Designing a minibinder against a YopX domain protein

This site poses a mixed chemical problem. The target, a YopX protein domain-containing protein from Bacillota, presents β-strands bearing aromatic and aliphatic side chains, with polar groups scattered among them. A binder has to cover the nonpolar surface while offering hydrogen bonds to the groups it takes out of water.

Target sequence: MKHTFIFLPGTWNVNGKYYDINGNETLVQGESVIIHSDNLWLNKGYMKLLGDEPIEIRNQYEIIPFQQDFTTWESFNPSIGRLTGRFMVVDDTIISLCVSEDGNYSGSECMIKVSDMLYKSRGFAFKDNEKLSSWSVELTKAN

Starting binder, 63 residues: MSRFTQTVEVPADPTEAQLRRAAEVVAGMAGSFFGPGDVTVEVRDGNRAAAERLLRLMEERRE

Predicted complex (target, then binder):
Amino acid sequence: MKHTFIFLPGTWNVNGKYYDINGNETLVQGESVIIHSDNLWLNKGYMKLLGDEPIEIRNQYEIIPFQQDFTTWESFNPSIGRLTGRFMVVDDTIISLCVSEDGNYSGSECMIKVSDMLYKSRGFAFKDNEKLSSWSVELTKAN
Amino acid sequence: MSRFTQTVEVPADPTEAQLRRAAEVVAGMAGSFFGPGDVTVEVRDGNRAAAERLLRLMEERRE
Repeated sequence: MKHTFIFLPGTWNVNGKYYDINGNETLVQGESVIIHSDNLWLNKGYMKLLGDEPIEIRNQYEIIPFQQDFTTWESFNPSIGRLTGRFMVVDDTIISLCVSEDGNYSGSECMIKVSDMLYKSRGFAFKDNEKLSSWSVELTKAN
Repeated sequence: MSRFTQTVEVPADPTEAQLRRAAEVVAGMAGSFFGPGDVTVEVRDGNRAAAERLLRLMEERRE
């Protein structure tokens, strides 16, 4: 399967829902800008937690370019610490697995290609072997 | 560390509940490629106290 998200530079709108352990829903909105340079790919963007007064959190992720169907990513999250993740392409799906440095947070995300302009992403996280969260978002290519 | 910079922007008058919910979502979506990942706070529109409060709430969840 030929992928567009991550594999080509471009801008994607993100819209979806986050669910806490009790099933309480938070609407989220964001943007992901994929930039390719010689030896490094970047995801730059933001996420808004929607409400009367949205809170916006900007982010940047560094991605080692895919050699074949596998690569790694790394981030630091103030609430979890350092995370290391892996991407694997399986047919129409980009699969991510991640773990925190202390091992107590783990998560997975599947980004499923619907078309060249549309991906659906679903994921979850565990902390201390208990479900922490899940989310469901859509990525739509802008311009 | 600096290669994973994040900017947090908060409204002028957020409630404590809004800040705590944001910290919760930041932690819960840490593994999402679209979630926050970062070590630096910068204030865009002038509510430094609220931005610093949000960061403390995020760090409290780690410890």

At the start, the binder's first strand pairs with target E56 and R58, its first helix lies against target Y18, L49 and I55, and the following loop sets binder F33 and F34 among largely hydrophobic side chains. Mutations are always in the binder, and each mutant is compared with the parent, the best design so far. All structures and outcomes here are predicted rather than measured, and real binding may differ.

1. F33L comes out level with the parent in the prediction. In the loop, leucine keeps the packing on target F5, I6, Y61 and F87 and the backbone hydrogen bonds to target N43 and E109, while trading side-chain contact with target N43 and I63 for M111. This pocket seems to accept hydrophobic bulk without a ring. The parent stays, as it does after any tie.

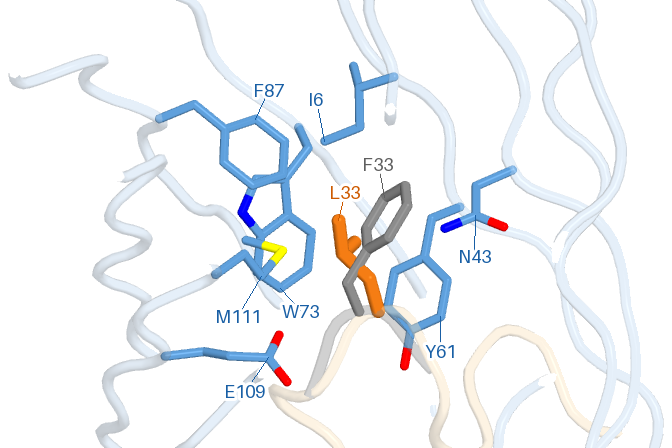
F33L, with the old side chain gray, the new one orange, and target residues including I6, Y61 and F87 blue. Each close-up shows one of several predicted models, with close polar atoms joined by dashes; only those that persist from model to model count as bonds in the text.

2. Q6N makes no appreciable difference. Glutamine, on the first strand, only grazes target R58, N59 and P78. The shorter asparagine rests against target R58 and N59 and hydrogen-bonds to the latter's backbone, but these closer contacts bring no predicted advantage.

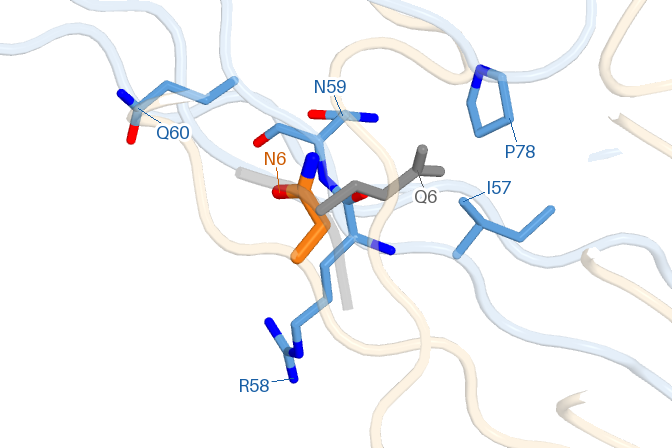
Q6N beside target R58, N59 and P78.

3. A23H comes out behind in the prediction. The alanine, in the first helix, just reaches target S79. The mutant cannot be placed reliably on the target, so there are no new contacts to read. An imidazole ring may be too bulky here, or less favorable to the helix.

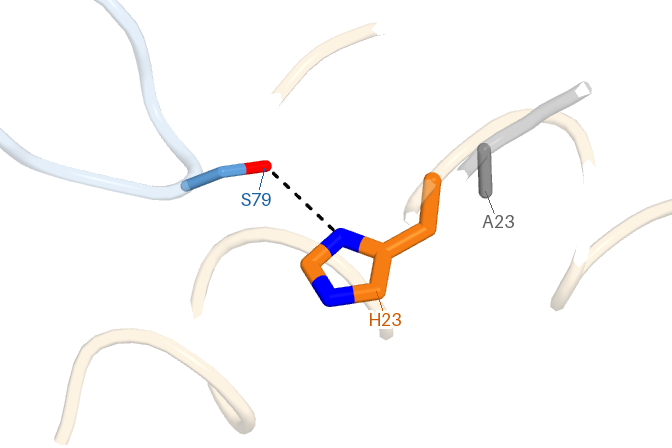
A23H near target S79.

4. F4M/D45G ties with the parent. On the first strand, methionine packs against target Q60, where phenylalanine only brushes Q60 and F76. Binder position 45, in a loop, has no lasting target contact as either residue. Neither mutation is carried forward.

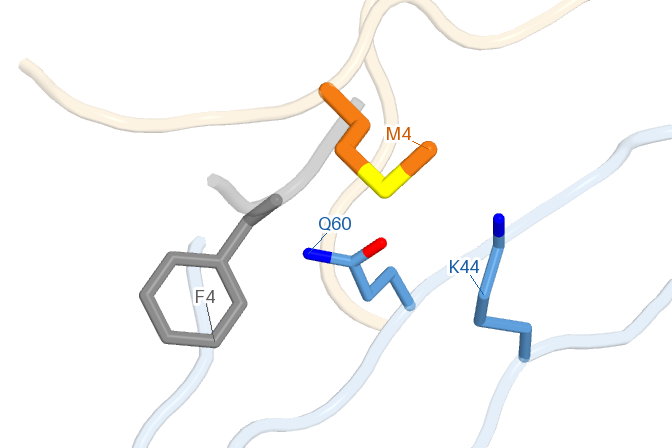
F4M near target K44 and Q60, with the old binder laid onto the new pose.

5. L19I/E24Y falls behind the parent. Both positions are in the first helix, where L19 lightly touches target I55 and E24 sits near the like charge of target D20. Removing that repulsion might seem helpful, yet the mutant has no dependable pose. A β-branched isoleucine could strain the helix, or tyrosine could fit poorly, but the effects cannot be separated.

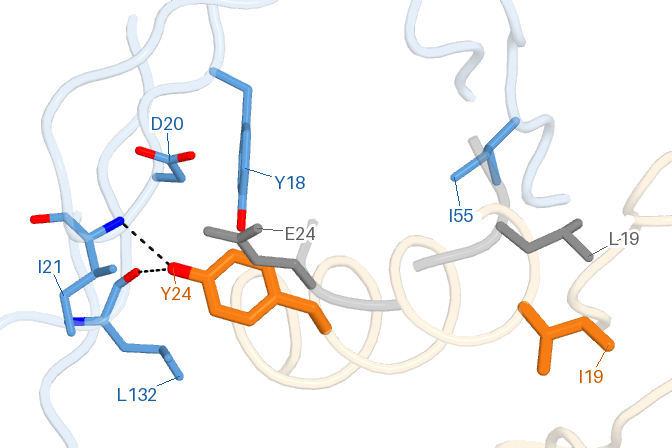
L19I/E24Y with target Y18, D20 and I55.

6. G37D leaves the prediction about where it was. The loop glycine makes a backbone hydrogen bond to target Y61, whereas aspartate packs against that residue. Elsewhere, binder Q18 takes over from P11 in touching target E53, one of several exchanges that appear to balance.

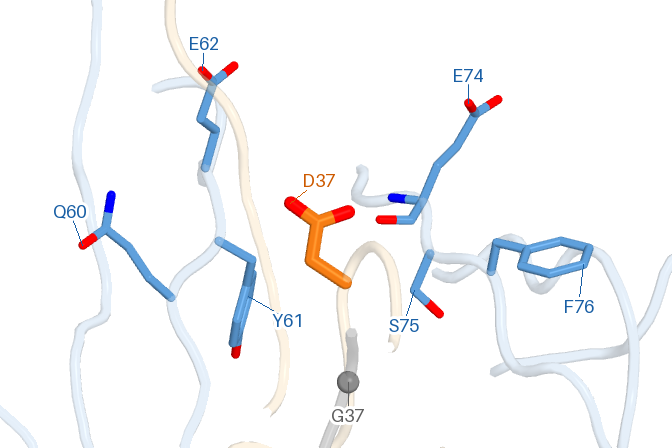
G37D among target Q60, Y61, S75 and F76.

7. S32I comes out neither ahead nor behind. The binder's loop serine hydrogen-bonds to target E109 and, through its backbone, to target Y61. Isoleucine loses those bonds but still lies against target W135. The bonds may be dispensable, or offset by new backbone pairing between binder T5 and target Q60.

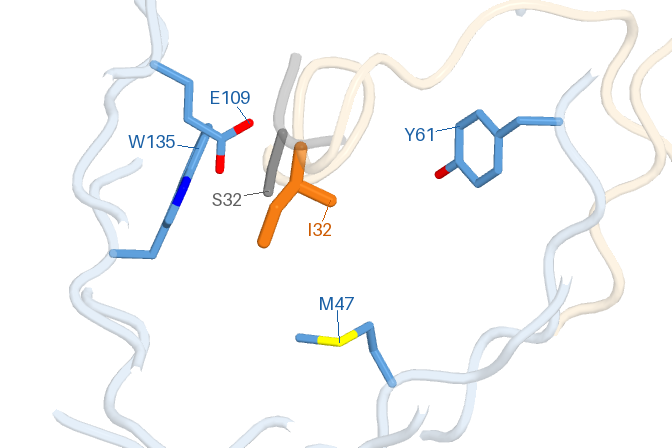
S32I with target Y61, E109 and W135.

8. With Q6D, the mutant again matches the parent. Aspartate turns the glutamine's glancing contacts into packing on target I57, R58 and N59, but forms no salt bridge with the arginine. Together with Q6N, this suggests that the position tolerates different polar side chains.

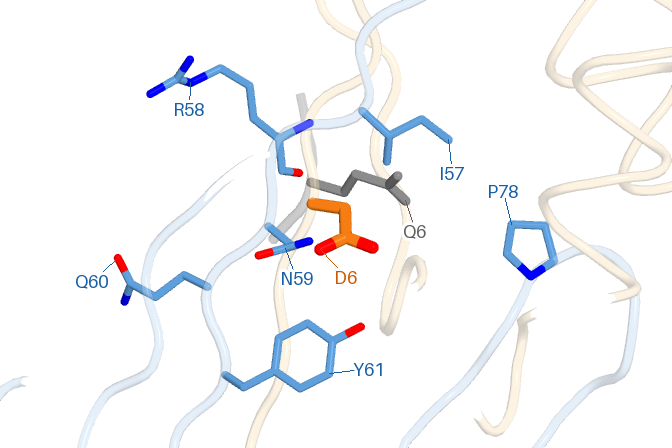
Q6D alongside target I57, R58 and N59.

9. F4R finishes even with the parent. Arginine reaches target Y61 and W73, aromatic partners that can suit a flat, charged guanidinium group, where phenylalanine makes only light contacts. Meanwhile binder A30 loses its packing on target N77 and I80, which may cancel any benefit.

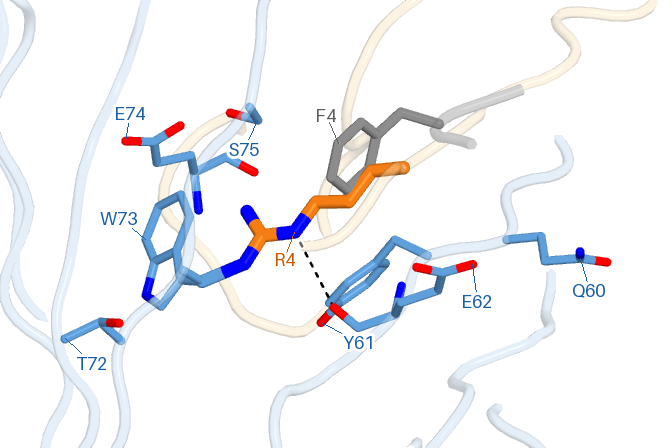
F4R near target Q60, Y61 and W73.

10. R21L/L54V comes out behind. In the parent's first helix, R21 forms a salt bridge with target D20 and hydrogen bonds to target T26 and the N24 backbone, while L54 in the second helix scarcely meets target I55. The mutant's placement is uncertain. Losing the arginine's polar contacts is a plausible cause, although L54V may contribute.

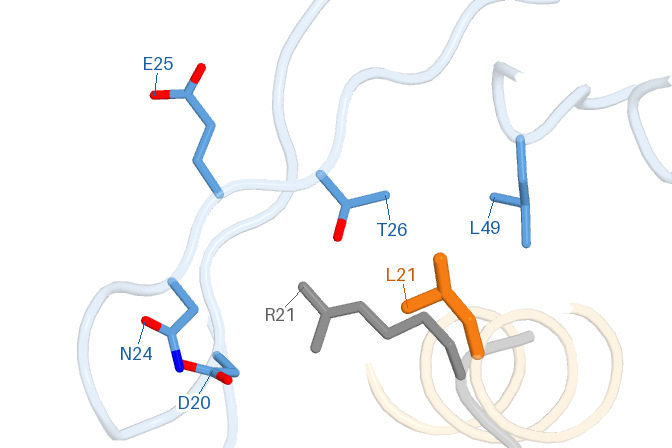
R21L with target D20, N24 and T26.

11. S2N comes out ahead in the prediction and becomes the parent. Serine, in the N-terminal loop, has no steady partner, and asparagine only brushes target E62. Farther away, binder F34 gains packing on target Y46 and M47 and loses it on E109. The contacts at position 2 do not themselves explain the gain.

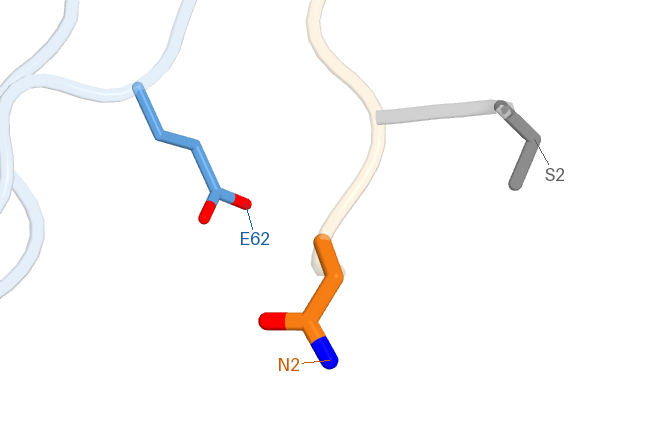
S2N near target E62, with the old binder laid onto the new pose.

12. Q18L moves the design ahead and is kept along with S2N. In the first helix, glutamine packs against target E53. Leucine retains that contact and adds target I55, a natural partner for an aliphatic side chain. Binder N2 also now hydrogen-bonds to target T71 and the backbone of I64 and T72, so the benefit may not be purely local.

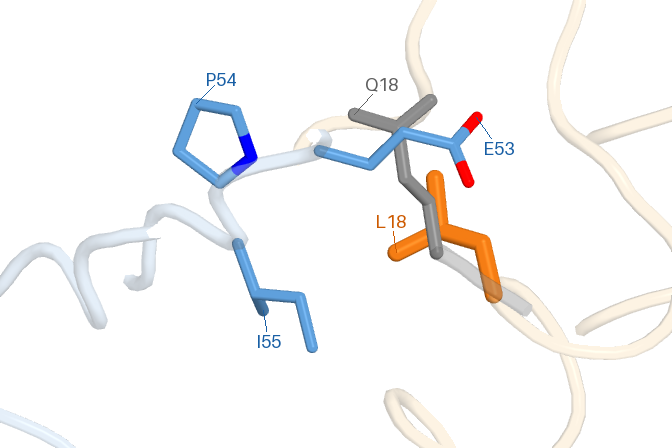
Q18L beside target E53, P54 and I55.

13. F34Y/P36A comes out far ahead in the prediction, and both loop mutations join the parent. Tyrosine keeps the ring's packing on target V14 and M47, exchanges target L139 for Y46, and hydrogen-bonds to target S32, while its backbone bonds to target N59 and Y61. Alanine preserves proline's contact with target W73 and backbone bond to Y61, and adds a backbone bond to target S75. A hydroxyl suits a partly polar pocket, and replacing proline frees a backbone NH, so either mutation or both could be responsible.

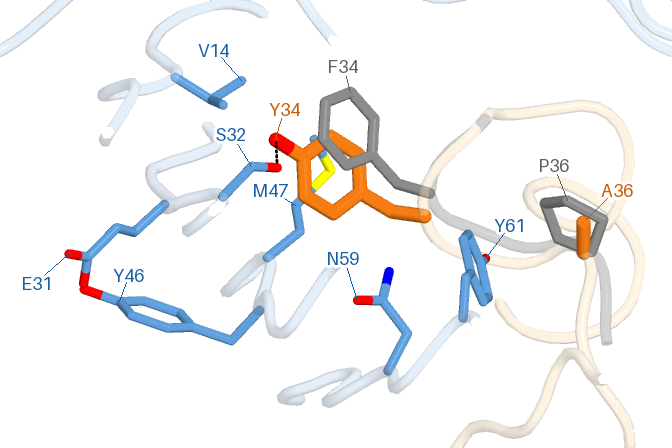
F34Y/P36A among target V14, S32, Y46, M47 and Y61.

14. V26P puts the mutant far behind. The valine, in the first helix, makes a backbone hydrogen bond to target N77, which proline hardly touches. Proline lacks the amide hydrogen that a helix relies on and probably distorts this one. Distant contacts are lost too, including binder Q6 with target N59.

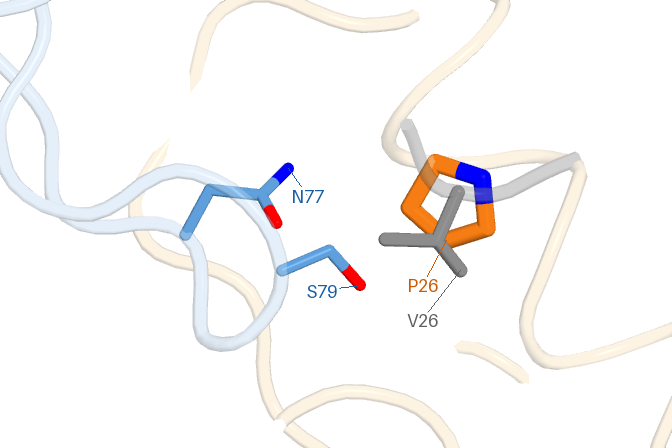
V26P near target N77 and S79.

15. A23G trails the parent in the prediction. Both residues only skim target S79, so the contacts offer no explanation. Since histidine also falls behind here, a reasonable inference is that alanine's strong helix preference supports the binder's own fold.

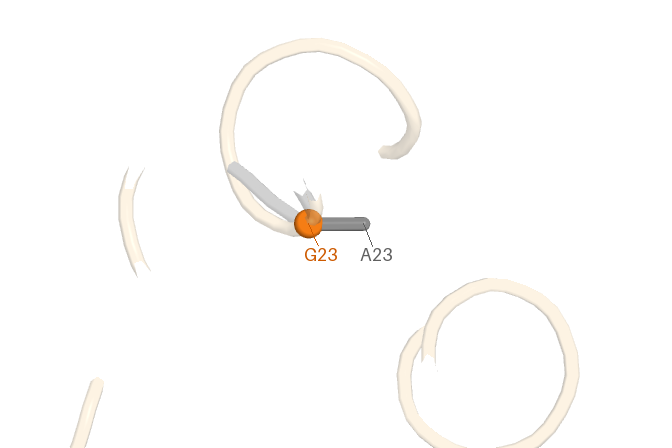
A23G, with no target residue close enough to be drawn.

16. D38R lands far behind the parent. On the second strand, aspartate lies against target S75 and hydrogen-bonds to the backbone of target F76. Arginine packs on F76 without that bond, and binder Y34 switches its hydrogen bonding from target S32 to E109 and S121. Replacing a short acceptor with a long, positive donor seems to disturb the neighboring loop.

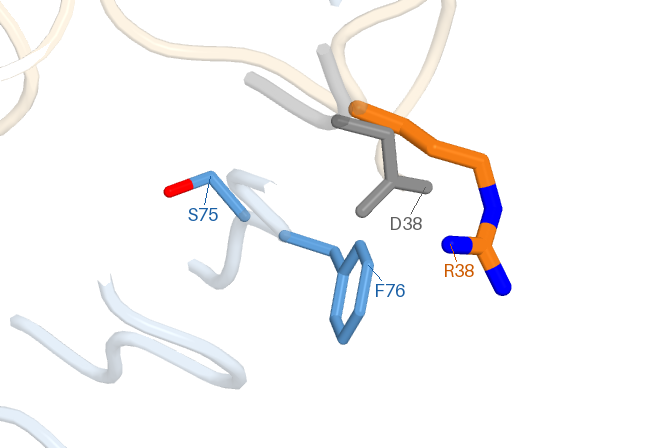
D38R beside target S75 and F76.

17. For N2H, the prediction comes out far behind. Asparagine's hydrogen bonds to target I64, T71 and T72 give way to simple packing on target E62. Next door, binder R3 loses its backbone pairing with target E62, and binder F4 leaves target I63. Histidine can form hydrogen bonds, but apparently not with the geometry needed here.

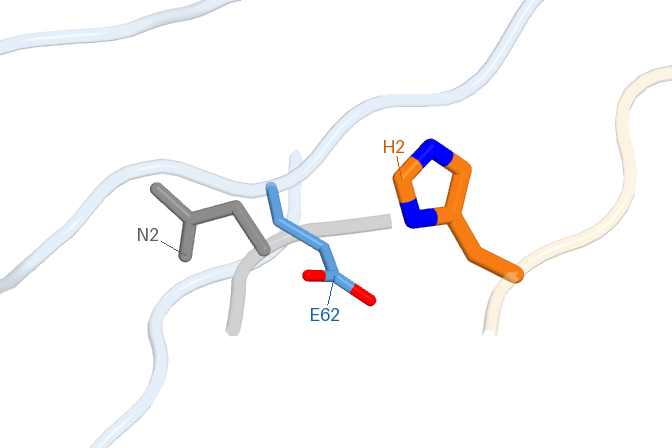
N2H near target E62, with the old binder laid onto the new pose.

18. N2Y also falls far behind. Tyrosine rests on target I64 but makes none of asparagine's hydrogen bonds, and binder F4 loses target I63 and F87. Both ring substitutions suggest that a compact amide helps hold the start of the first strand in place.

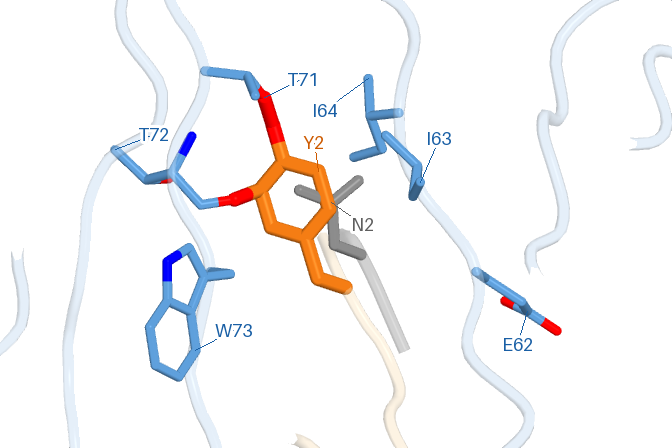
N2Y among target I64, T71 and T72.

The best design is mutant 13, which carries S2N/Q18L/F34Y/P36A. It comes out far ahead of the starting binder in the prediction, and its interface is modelled with confidence.

Final sequence: MNRFTQTVEVPADPTEALLRRAAEVVAGMAGSFYGAGDVTVEVRDGNRAAAERLLRLMEERRE

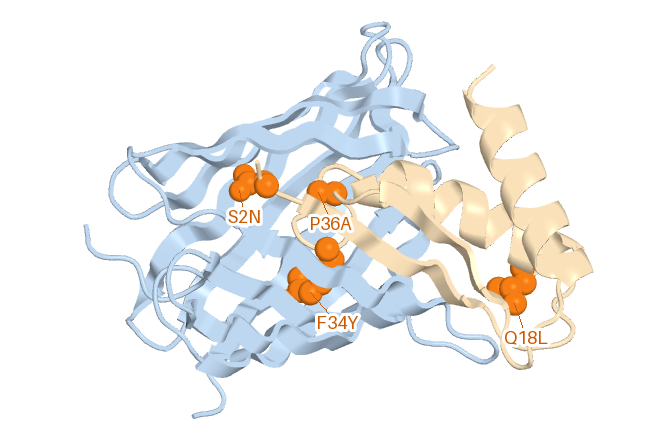
The final complex, with the target pale blue, the binder pale orange and the side chains of S2N/Q18L/F34Y/P36A as orange spheres.

The predictions favor a binder that combines strand pairing with a loop seated among the target's hydrophobic residues. The first strand pairs with target E56, R58, Q60 and E62, and the second with target F76. In the loop, position 33 takes a large hydrophobe, either phenylalanine or leucine. Tyrosine at 34 with alanine at 36 is favored as a pair, adding hydrogen bonds to the packing.

Around that core, the predictions prefer asparagine at 2 for target I64, T71 and T72, leucine at 18 for target I55, and aspartate at 38 for the backbone of target F76. Arginine at 21, facing target D20, is probably worth keeping, though it is never changed alone. Binder positions 4, 6, 32 and 37 tolerate the substitutions tried, at least in the starting design. The changes to avoid for predicted binding are rings at 2, arginine at 38, and residues likely to unsettle the first helix: proline at 26, and glycine or histidine in place of alanine at 23.